# Antibody substitutions against probable head completion protein 1

The antibody covers a surface of probable head completion protein 1 made largely of strands and neighboring loops, where hydrophobic side chains lie among polar groups and lysines. All structures and binding effects described here come from computation, not experiment.

The target sequence is: MIFSQVTLQVEKTVKKKNGAEDNVIKPITLPAVKQRISQSRLDEFSMIGLGKNVRYELNGIGEMEDLIFNYFLDEKGETFKRTTWERNPKNNKMILEGLVSNGI

The starting antibody Fv is: VH: QITLKESGPTLVKPTQTLTLTCTVSGFSLTKYAVHWIRQPPGKALEWLGVIYGDGFKFYNAAFMSRLTITKDNSKNQVVLTMNNMDPVDTATYYCARQKNLFIPFAYWGQGTLVTVSS VL: DIQMTQSPSSLSASVGDRVTITCKASQDISSNLAWYQQKPGKAPKLLIYDANQRYTGVPDRFSGSGYGTDFTFTISSLQPEDIATYFCQQEYKLPWTFGQGTKLEIK

Co-folded model of the target and the binder:
């Protein structure tokens, strides 16, 4: 188990004075457990040109699956494009997966 | 009507273990995380750690080796245990809850002063 | 850990004065900053979150601004009941960290 944290780039809707809606980014930092990826699996991703794939397990409060975000940061601030955000029905924890995002 | 209240000893001796209980009301410990935060006299608040609704715990690395947070959902109690107390651990200890994921600590207990001395 | 440094450490002002307190983060924390009021012997009270949003029930004279590393908290017209210590907190990176506080007194 690797205890870490992630920062979700949550998209929030705010209302302007005229009633129109605008989207802003609210960083939300949560503790997360980083899942291990075998070296063989990492080498395979490198050979076929896929970027880093990371997997986290998060303990949620409230309505975690309703959060809307396309990107998250790891503990070191590296940006990942989210590929998975879903609740595991067996343990009720959130599954977060992503691929490293260079320059987006 | 959300409330939190800390209870436990106000005086401990160096090397002893501190045990504090946070009793909550107005919300379920299965749905909301509870945090422990302390304040040495005249100094900044220090975040100690958190326990989530499903029992997952996350601790500030500075205290991790001697800190344990547990809870009993049916008793509405969250328990802080801190081993090997030292006079520098003298502080007011608070339990607190965020309003939600976007709004930080809106709910605090009254705090309990713990003095560590011979 | 992200260090939060407040200025000044103490401040004396008259009723009706505009009071300004600053908070500086050791790294970019976006808008993830809160301001609290704490009176002697009491728990902190949340005033401002997300750098500039007033919490429910907080009077309009309290406001906040800033983004990134430099943040400002303002009381537009100081009232006698505002005597307290004020401090900031970042919520960008665990562990959460707090400023050392600014003690506000009436002249």
């Amino acid at each position: 188990m690797i205890f870490s944290q992630v920062t979700l780039q949550v998209e929030k809707t705010v209302k302007k004075k005229n009633g129109a809606e605008d989207n802003v980014i609210k960083p939300i930092t949560l503790p997360a457990v980083k899942q291990r990826i075998s070296q063989s699996r990492l080498d395979e991703f490198s050979m076929i040109g896929l970027g880093k794939n990371v997997r986290y397990e998060l303990n949620g409060i409230g309505e975690m699956e309703d959060l809307i975000f396309n990107y998250f940061l790891d503990e070191k601030g590296e940006t990942f494009k989210r590929t998975t955000w879903e609740r595991n029905p067996k343990n009720n924890k959130m599954i977060l997966e992503g691929l490293v995002s260079n320059g987006i | 009507q959300i409330t939190l209240k800390e209870s436990g000893p106000t005086l401990v001796k160096p090397t002893q273990t501190l045990t504090l209980t946070c009793t909550v009301s107005g919300f379920s410990l299965t749905k909301y995380a509870v945090h422990w935060i302390r304040q040495p006299p005249g100094k900044a608040l220090e975040w100690l750690g958190v326990i989530y609704g499903d029992g997952f715990k996350f601790y500030n690395a500075a205290f991790m080796s001697r800190l344990t947070i547990t809870k009993d959902n049916s008793k509405n109690q969250v328990v802080l245990t801190m081993n090997n107390m030292d006079p520098v651990d003298t502080a007011t200890y608070y339990c607190a809850r965020q309003k939600n994921l976007f709004i930080p600590f809106a709910y605090w207990g009254q705090g309990t002063l713990v003095t560590v001395s011979s | 850990d992200i260090q939060m440094t407040q200025s000044p450490s103490s401040l004396s002002a008259s009723v009706g004065d505009r009071v300004t307190i600053t908070c500086k983060a050791s790294q970019d924390i976006s808008s993830n900053l809160a301001w609290y009021q704490q009176k002697p012997g009491k728990a902190p009270k949340l005033l401002i979150y997300d750098a500039n949003q007033r919490y429910t029930g907080v009077p309009d004279r309290f406001s906040g601004s800033g983004y990134g590393t430099d943040f400002t908290f303002t009381i537009s017209s100081l009232q006698p009941e505002d005597i307290a210590t004020y401090f900031c907190q970042q919520e960008y990176k665990l562990p959460w960290t707090f400023g050392q506080g600014t003690k506000l007194e009436i002249k």

Numbering is sequential along each chain. Each candidate is built on the best design so far, called the reference, and compared with it.

## Heavy-chain F56L

Is heavy-chain F56L a gain-of-affinity substitution? No, predicted affinity falls sharply. In CDR-H2, Phe56 rests against target Phe3, Pro31, Val33 and Asn59. Leucine keeps only Pro31 and Asn59, suggesting that this patch needs the reach of a broad ring.

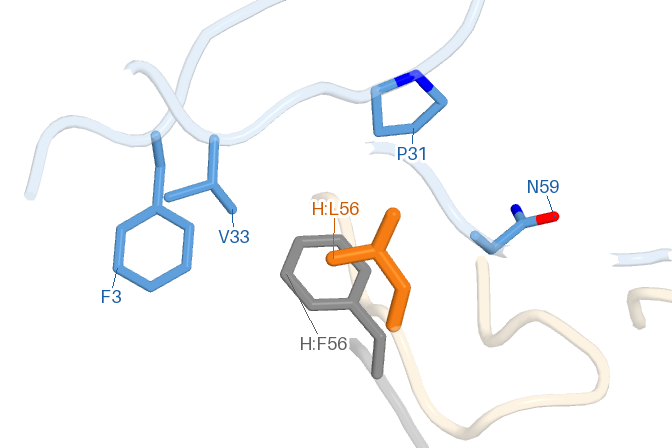
Heavy-chain F56L is shown with the old side chain gray, the new one orange, and target Phe3, Pro31, Val33 and Asn59 blue. The close-ups each come from a single predicted structure, whose polar contacts are dashed; the text counts only contacts that most of the models share.

## Light-chain S31D and E91D

Would light-chain S31D with E91D be a gain or a loss for binding? A predicted loss. In CDR-L1, Ser31 has no stable partner, while Asp31 forms a salt bridge with target Lys26. In CDR-L3, shortening Glu91 removes a glancing contact with target Thr29. The new charge pair apparently cannot offset the combined cost.

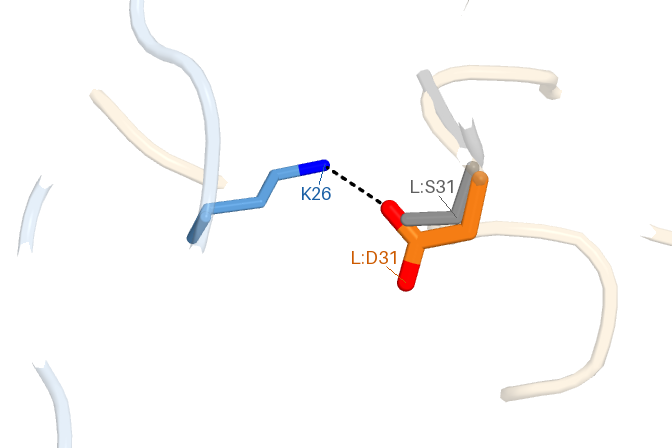
Light-chain S31D appears beside target Lys26.

## Heavy-chain F58Y

Does heavy-chain F58Y weaken or strengthen binding? It strengthens modelled binding, and this candidate becomes the reference. Both CDR-H2 rings lie against target Pro31. Tyrosine adds a hydroxyl capable of hydrogen bonding, but the unchanged contact does not explain the gain.

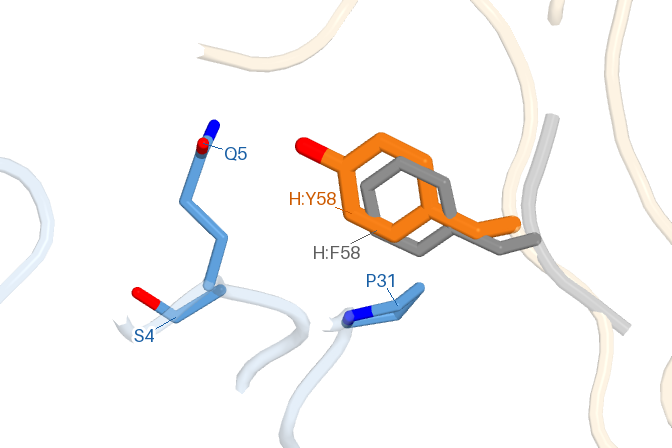
Heavy-chain F58Y appears with target Ser4, Gln5 and Pro31.

## Heavy-chain L101Y, light-chain N32L and W96Q

Would heavy-chain L101Y with light-chain N32L and W96Q make binding worse or better? Far worse, by prediction. In the reference, heavy-chain Leu101 touches target Leu67, light-chain Asn32 hydrogen-bonds to target Lys26 and the Pro27 backbone, and light-chain Trp96 meets target Thr29. The candidate cannot be placed reliably. Leucine's inability to make asparagine's side-chain hydrogen bonds is one possible cause.

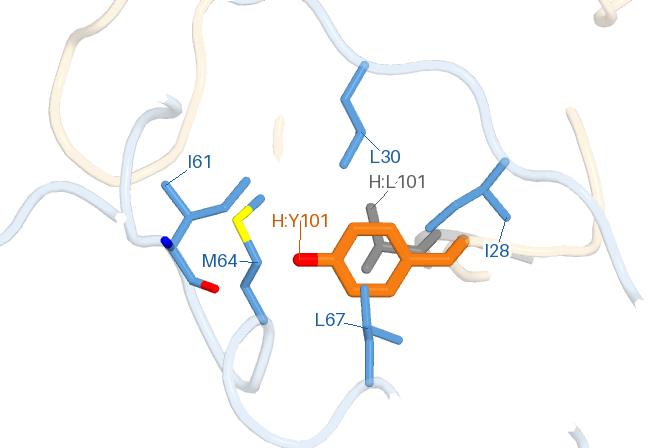
Heavy-chain L101Y appears with target Ile28, Leu30, Ile61, Met64 and Leu67.

## Heavy-chain L101F and light-chain L94M

What do heavy-chain L101F and light-chain L94M do to affinity? They reduce it in the model. In CDR-H3, position 101 trades target Leu67 for Leu30 and Met64. In CDR-L3, position 94 keeps target Gln5 and Pro31 but trades Thr29 for Leu30. Both remain hydrophobic, so a poorer shape match at either may be responsible.

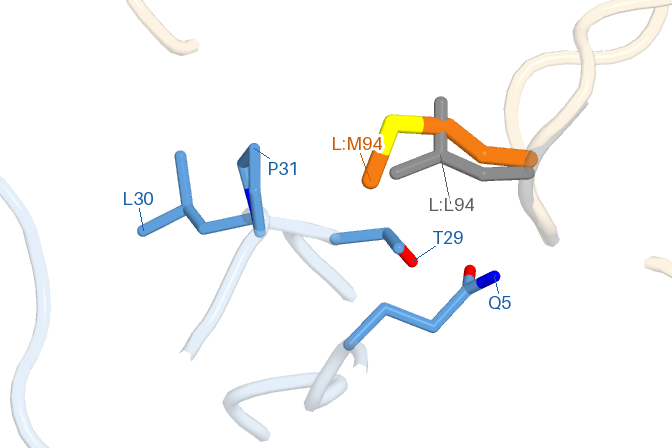
Light-chain L94M appears with target Gln5, Thr29, Leu30 and Pro31.

## Heavy-chain Y52M, D54T and Y58I

Do heavy-chain Y52M, D54T and Y58I bring a gain in affinity? No, computed affinity drops steeply. In the reference, both tyrosines contact target Pro31, and Tyr52 also meets Asn59. Heavy-chain Asp54 hydrogen-bonds to target Asn59, touches Ile61 and pairs with Lys93. No dependable binding arrangement emerges, perhaps because CDR-H2 loses aromatic surface and charge together.

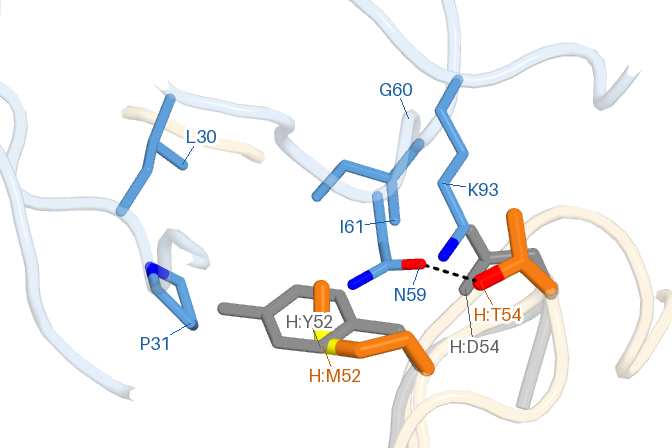
Heavy-chain D54T and Y52M appear with target Pro31, Asn59, Ile61 and Lys93.

## Light-chain E91D

Would light-chain E91D alone be a gain or a loss for binding? A computed loss. Glu91 grazes target Thr29, and Asp91 grazes Lys26 as well. Light-chain Ser30 and Asn32 gain packing against target Pro27, but heavy-chain Leu101 leaves target Leu67 and light-chain Trp96 leaves target Thr29. The cost may therefore be indirect, and could account for the earlier loss alongside S31D.

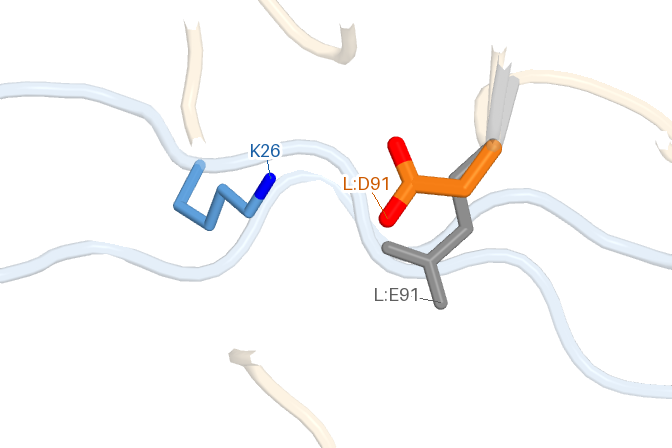
Light-chain E91D appears beside target Lys26.

## Heavy-chain D54G, light-chain E91D and L94F

Does heavy-chain D54G with light-chain E91D and L94F weaken or strengthen binding? It strengthens predicted binding, and all three substitutions enter the reference.

Light-chain Phe94 keeps leucine's contacts, including the backbone hydrogen bond to target Gln5, and adds Leu30. Light-chain Asp91 remains marginal. Heavy-chain Gly54 gives up target Ile61 and the Lys93 salt bridge but bonds to Asn59 through its own backbone. Nearby, heavy-chain Phe56 gains target Glu57 and Leu58, while heavy-chain Tyr58 loses target Pro31. Since E91D alone is unfavorable, the larger ring or the flexible glycine probably supplies the benefit, though neither is isolated.

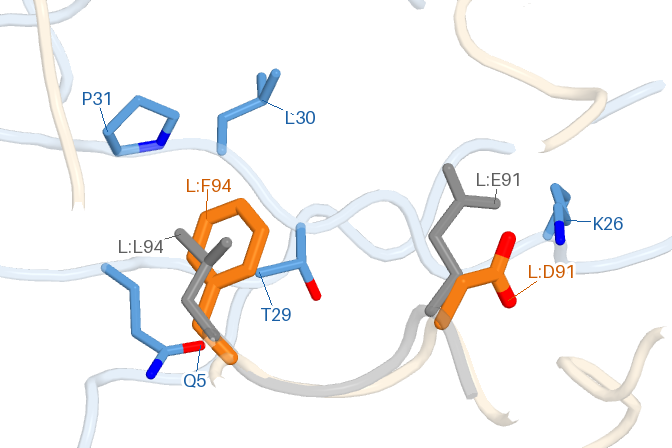
Light-chain L94F and E91D appear with target Gln5, Lys26, Thr29, Leu30 and Pro31.

## Heavy-chain F102D and light-chain N32M

Would heavy-chain F102D with light-chain N32M make binding worse or better? Much worse, the model suggests. In CDR-H3, Phe102 covers target Val10, Lys12, Lys26 and Ile28. Aspartate gains a salt bridge to Lys12 and a backbone hydrogen bond to Lys26 but loses Val10. Light-chain Met32 lies against target Pro27 and Ile28 without asparagine's hydrogen bonds. Lysines have long hydrocarbon stems, so a ring may suit them better than a charge, although either substitution could cause the loss.

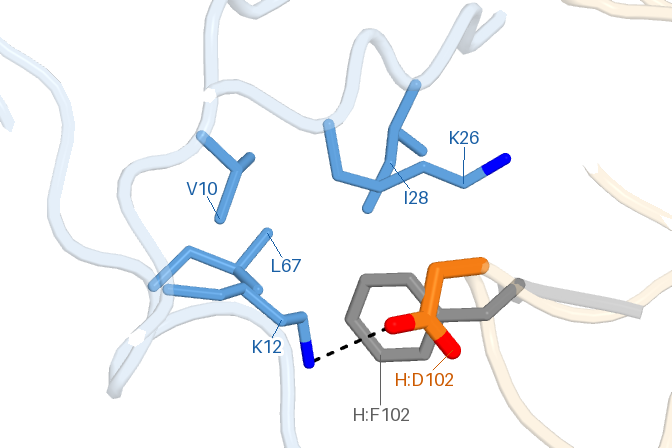
Heavy-chain F102D appears with target Val10, Lys12, Lys26 and Ile28.

## Heavy-chain F56Y

What does heavy-chain F56Y do to affinity? It leaves predicted affinity about the same, so Phe56 stays. Tyrosine preserves most of the packing, loses target Ala32 and adds a hydrogen bond to target Glu57. Taken with the leucine result, this points to the aromatic ring as the important feature.

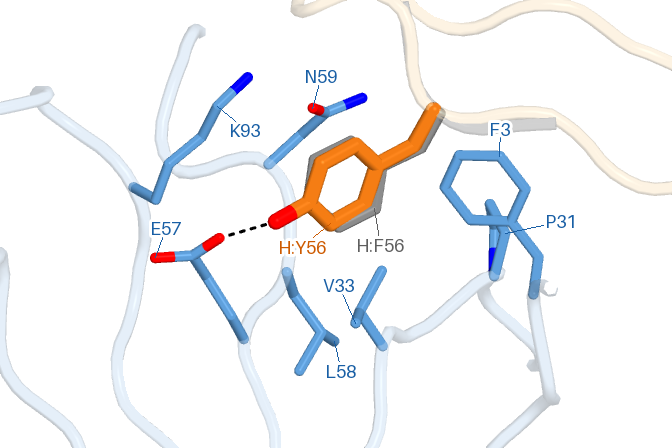
Heavy-chain F56Y appears with target Phe3, Pro31, Val33, Glu57 and Asn59.

## Heavy-chain G53D

Is heavy-chain G53D a gain-of-affinity substitution? No, it reduces expected affinity. Gly53 only brushes target Asn59, whereas aspartate reaches Ile61. Heavy-chain Tyr58 regains target Pro31, but heavy-chain Phe56 loses target Ala32, Glu57 and Leu58. The added side chain may shift CDR-H2 and unseat that ring.

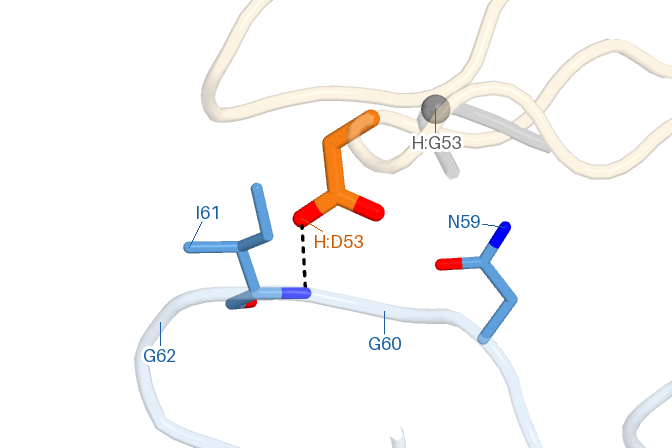
Heavy-chain G53D appears with target Asn59, Gly60, Ile61 and Gly62.

## Heavy-chain G54D and F102Y

Would heavy-chain G54D with F102Y be a gain or a loss for binding? Neither, by prediction, and the reference stands. Asp54 recovers target Ile61 and the Lys93 salt bridge, while heavy-chain Phe56 loses target Glu57 and Leu58. Tyr102 keeps target Lys12, Lys26 and Ile28 but not Val10. Both substitutions may be tolerated, or their effects may cancel.

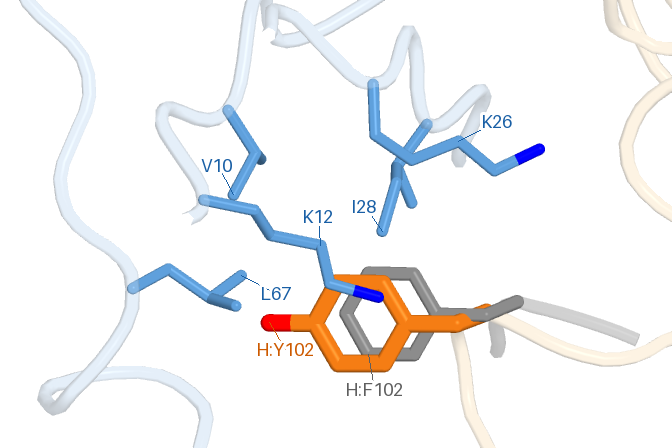
Heavy-chain F102Y appears with target Val10, Lys12, Lys26 and Ile28.

## Light-chain F94G

Does light-chain F94G weaken or strengthen binding? It greatly weakens modelled binding. Phe94 sits against target Gln5, Thr29, Leu30 and Pro31, and with glycine the antibody's placement becomes uncertain. Removing the side chain probably leaves a gap, and may loosen the backbone that bonds to Gln5.

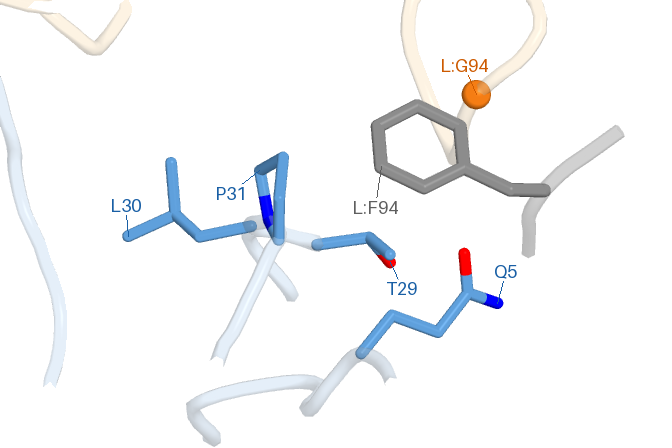
Light-chain F94G appears with target Gln5, Thr29, Leu30 and Pro31.

## Heavy-chain K31F and Y52N

Would heavy-chain K31F with Y52N make binding worse or better? Better, as computed, and both join the reference. In CDR-H1, Lys31 has no lasting contact, whereas Phe31 meets hydrophobic target Ile61. The smaller Asn52 keeps target Asn59 but releases Leu30 and Pro31. Heavy-chain Tyr58 gains a hydrogen bond to target Glu75, and heavy-chain Phe56 loses target Pro31. The new hydrophobic contact plausibly helps, but the credit belongs to the pair.

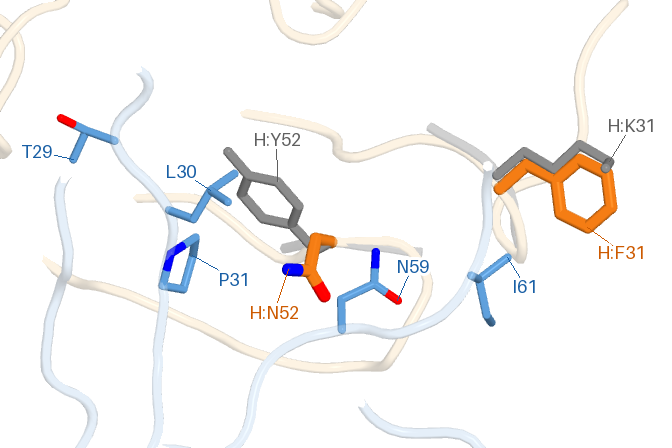
Heavy-chain Y52N and K31F appear with target Leu30, Pro31, Asn59 and Ile61.

## Heavy-chain F31D and G54T, light-chain F94E

What do heavy-chain F31D and G54T with light-chain F94E do to affinity? They lower it sharply in the prediction. Carboxylates replace the rings facing target Ile61 and the Leu30 and Pro31 patch, and branched threonine replaces the glycine bonded to target Asn59. The modelled complex is too uncertain to assign contacts, but placing charge against hydrophobic surface is a likely penalty.

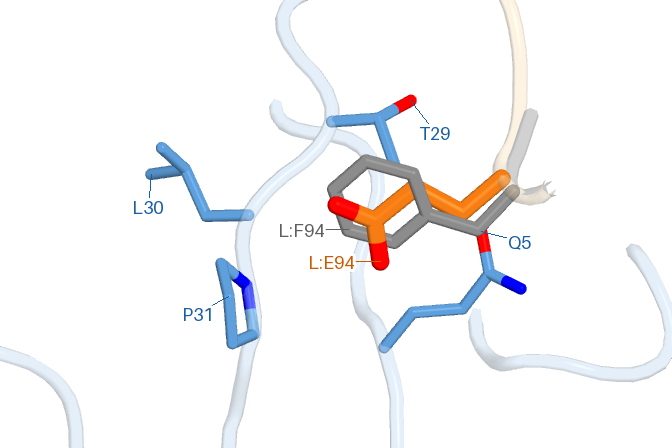
Light-chain F94E is laid onto the earlier design's pose, with target Gln5, Thr29, Leu30 and Pro31.

## The resulting design and the target's preferences

The overall best design carries heavy-chain K31F, Y52N, D54G and F58Y with light-chain E91D and L94F. It is predicted to bind far better than the starting antibody, with a confidently modelled interface.

Its sequence is: VH: QITLKESGPTLVKPTQTLTLTCTVSGFSLTFYAVHWIRQPPGKALEWLGVINGGGFKYYNAAFMSRLTITKDNSKNQVVLTMNNMDPVDTATYYCARQKNLFIPFAYWGQGTLVTVSS VL: DIQMTQSPSSLSASVGDRVTITCKASQDISSNLAWYQQKPGKAPKLLIYDANQRYTGVPDRFSGSGYGTDFTFTISSLQPEDIATYFCQQDYKFPWTFGQGTKLEIK

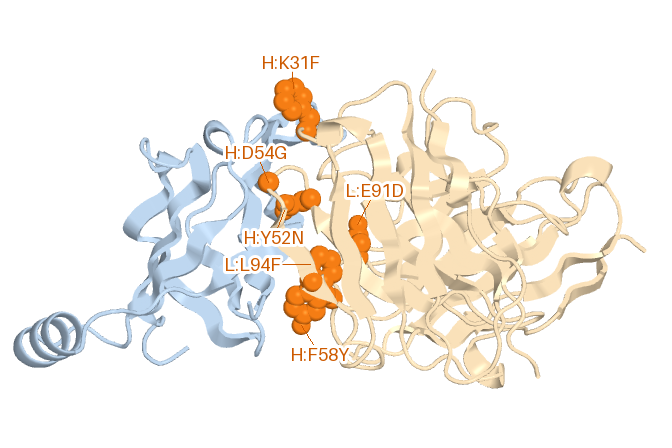
The whole complex shows the target in pale blue, the antibody in pale orange and the substituted side chains as orange spheres.

The predictions most clearly favor an aromatic ring at heavy-chain 56, against target Phe3 and Val33, and a bulky hydrophobic residue at light-chain 94, where phenylalanine spans target Gln5 and Thr29 to Pro31. They also prefer tyrosine at heavy-chain 58, which ends up hydrogen-bonded to target Gln5 and Glu75.

With less certainty, because these substitutions come in groups, they favor rings at heavy-chain 102 by target Lys12 and Ile28 and at heavy-chain 31 by target Ile61. Asparagine fits at heavy-chain 52 beside target Asn59, and at light-chain 32 against the target Pro27 backbone. Heavy-chain 54 appears to accept glycine or aspartate. Light-chain Asp50 retains its salt bridge to target Lys26, though its contribution is untested.

The predictions argue against shrinking the hydrophobic anchors or making them acidic, putting aspartate at heavy-chain 53, or shortening light-chain Glu91 on its own. On this surface, they favor preserving close packing over adding salt bridges.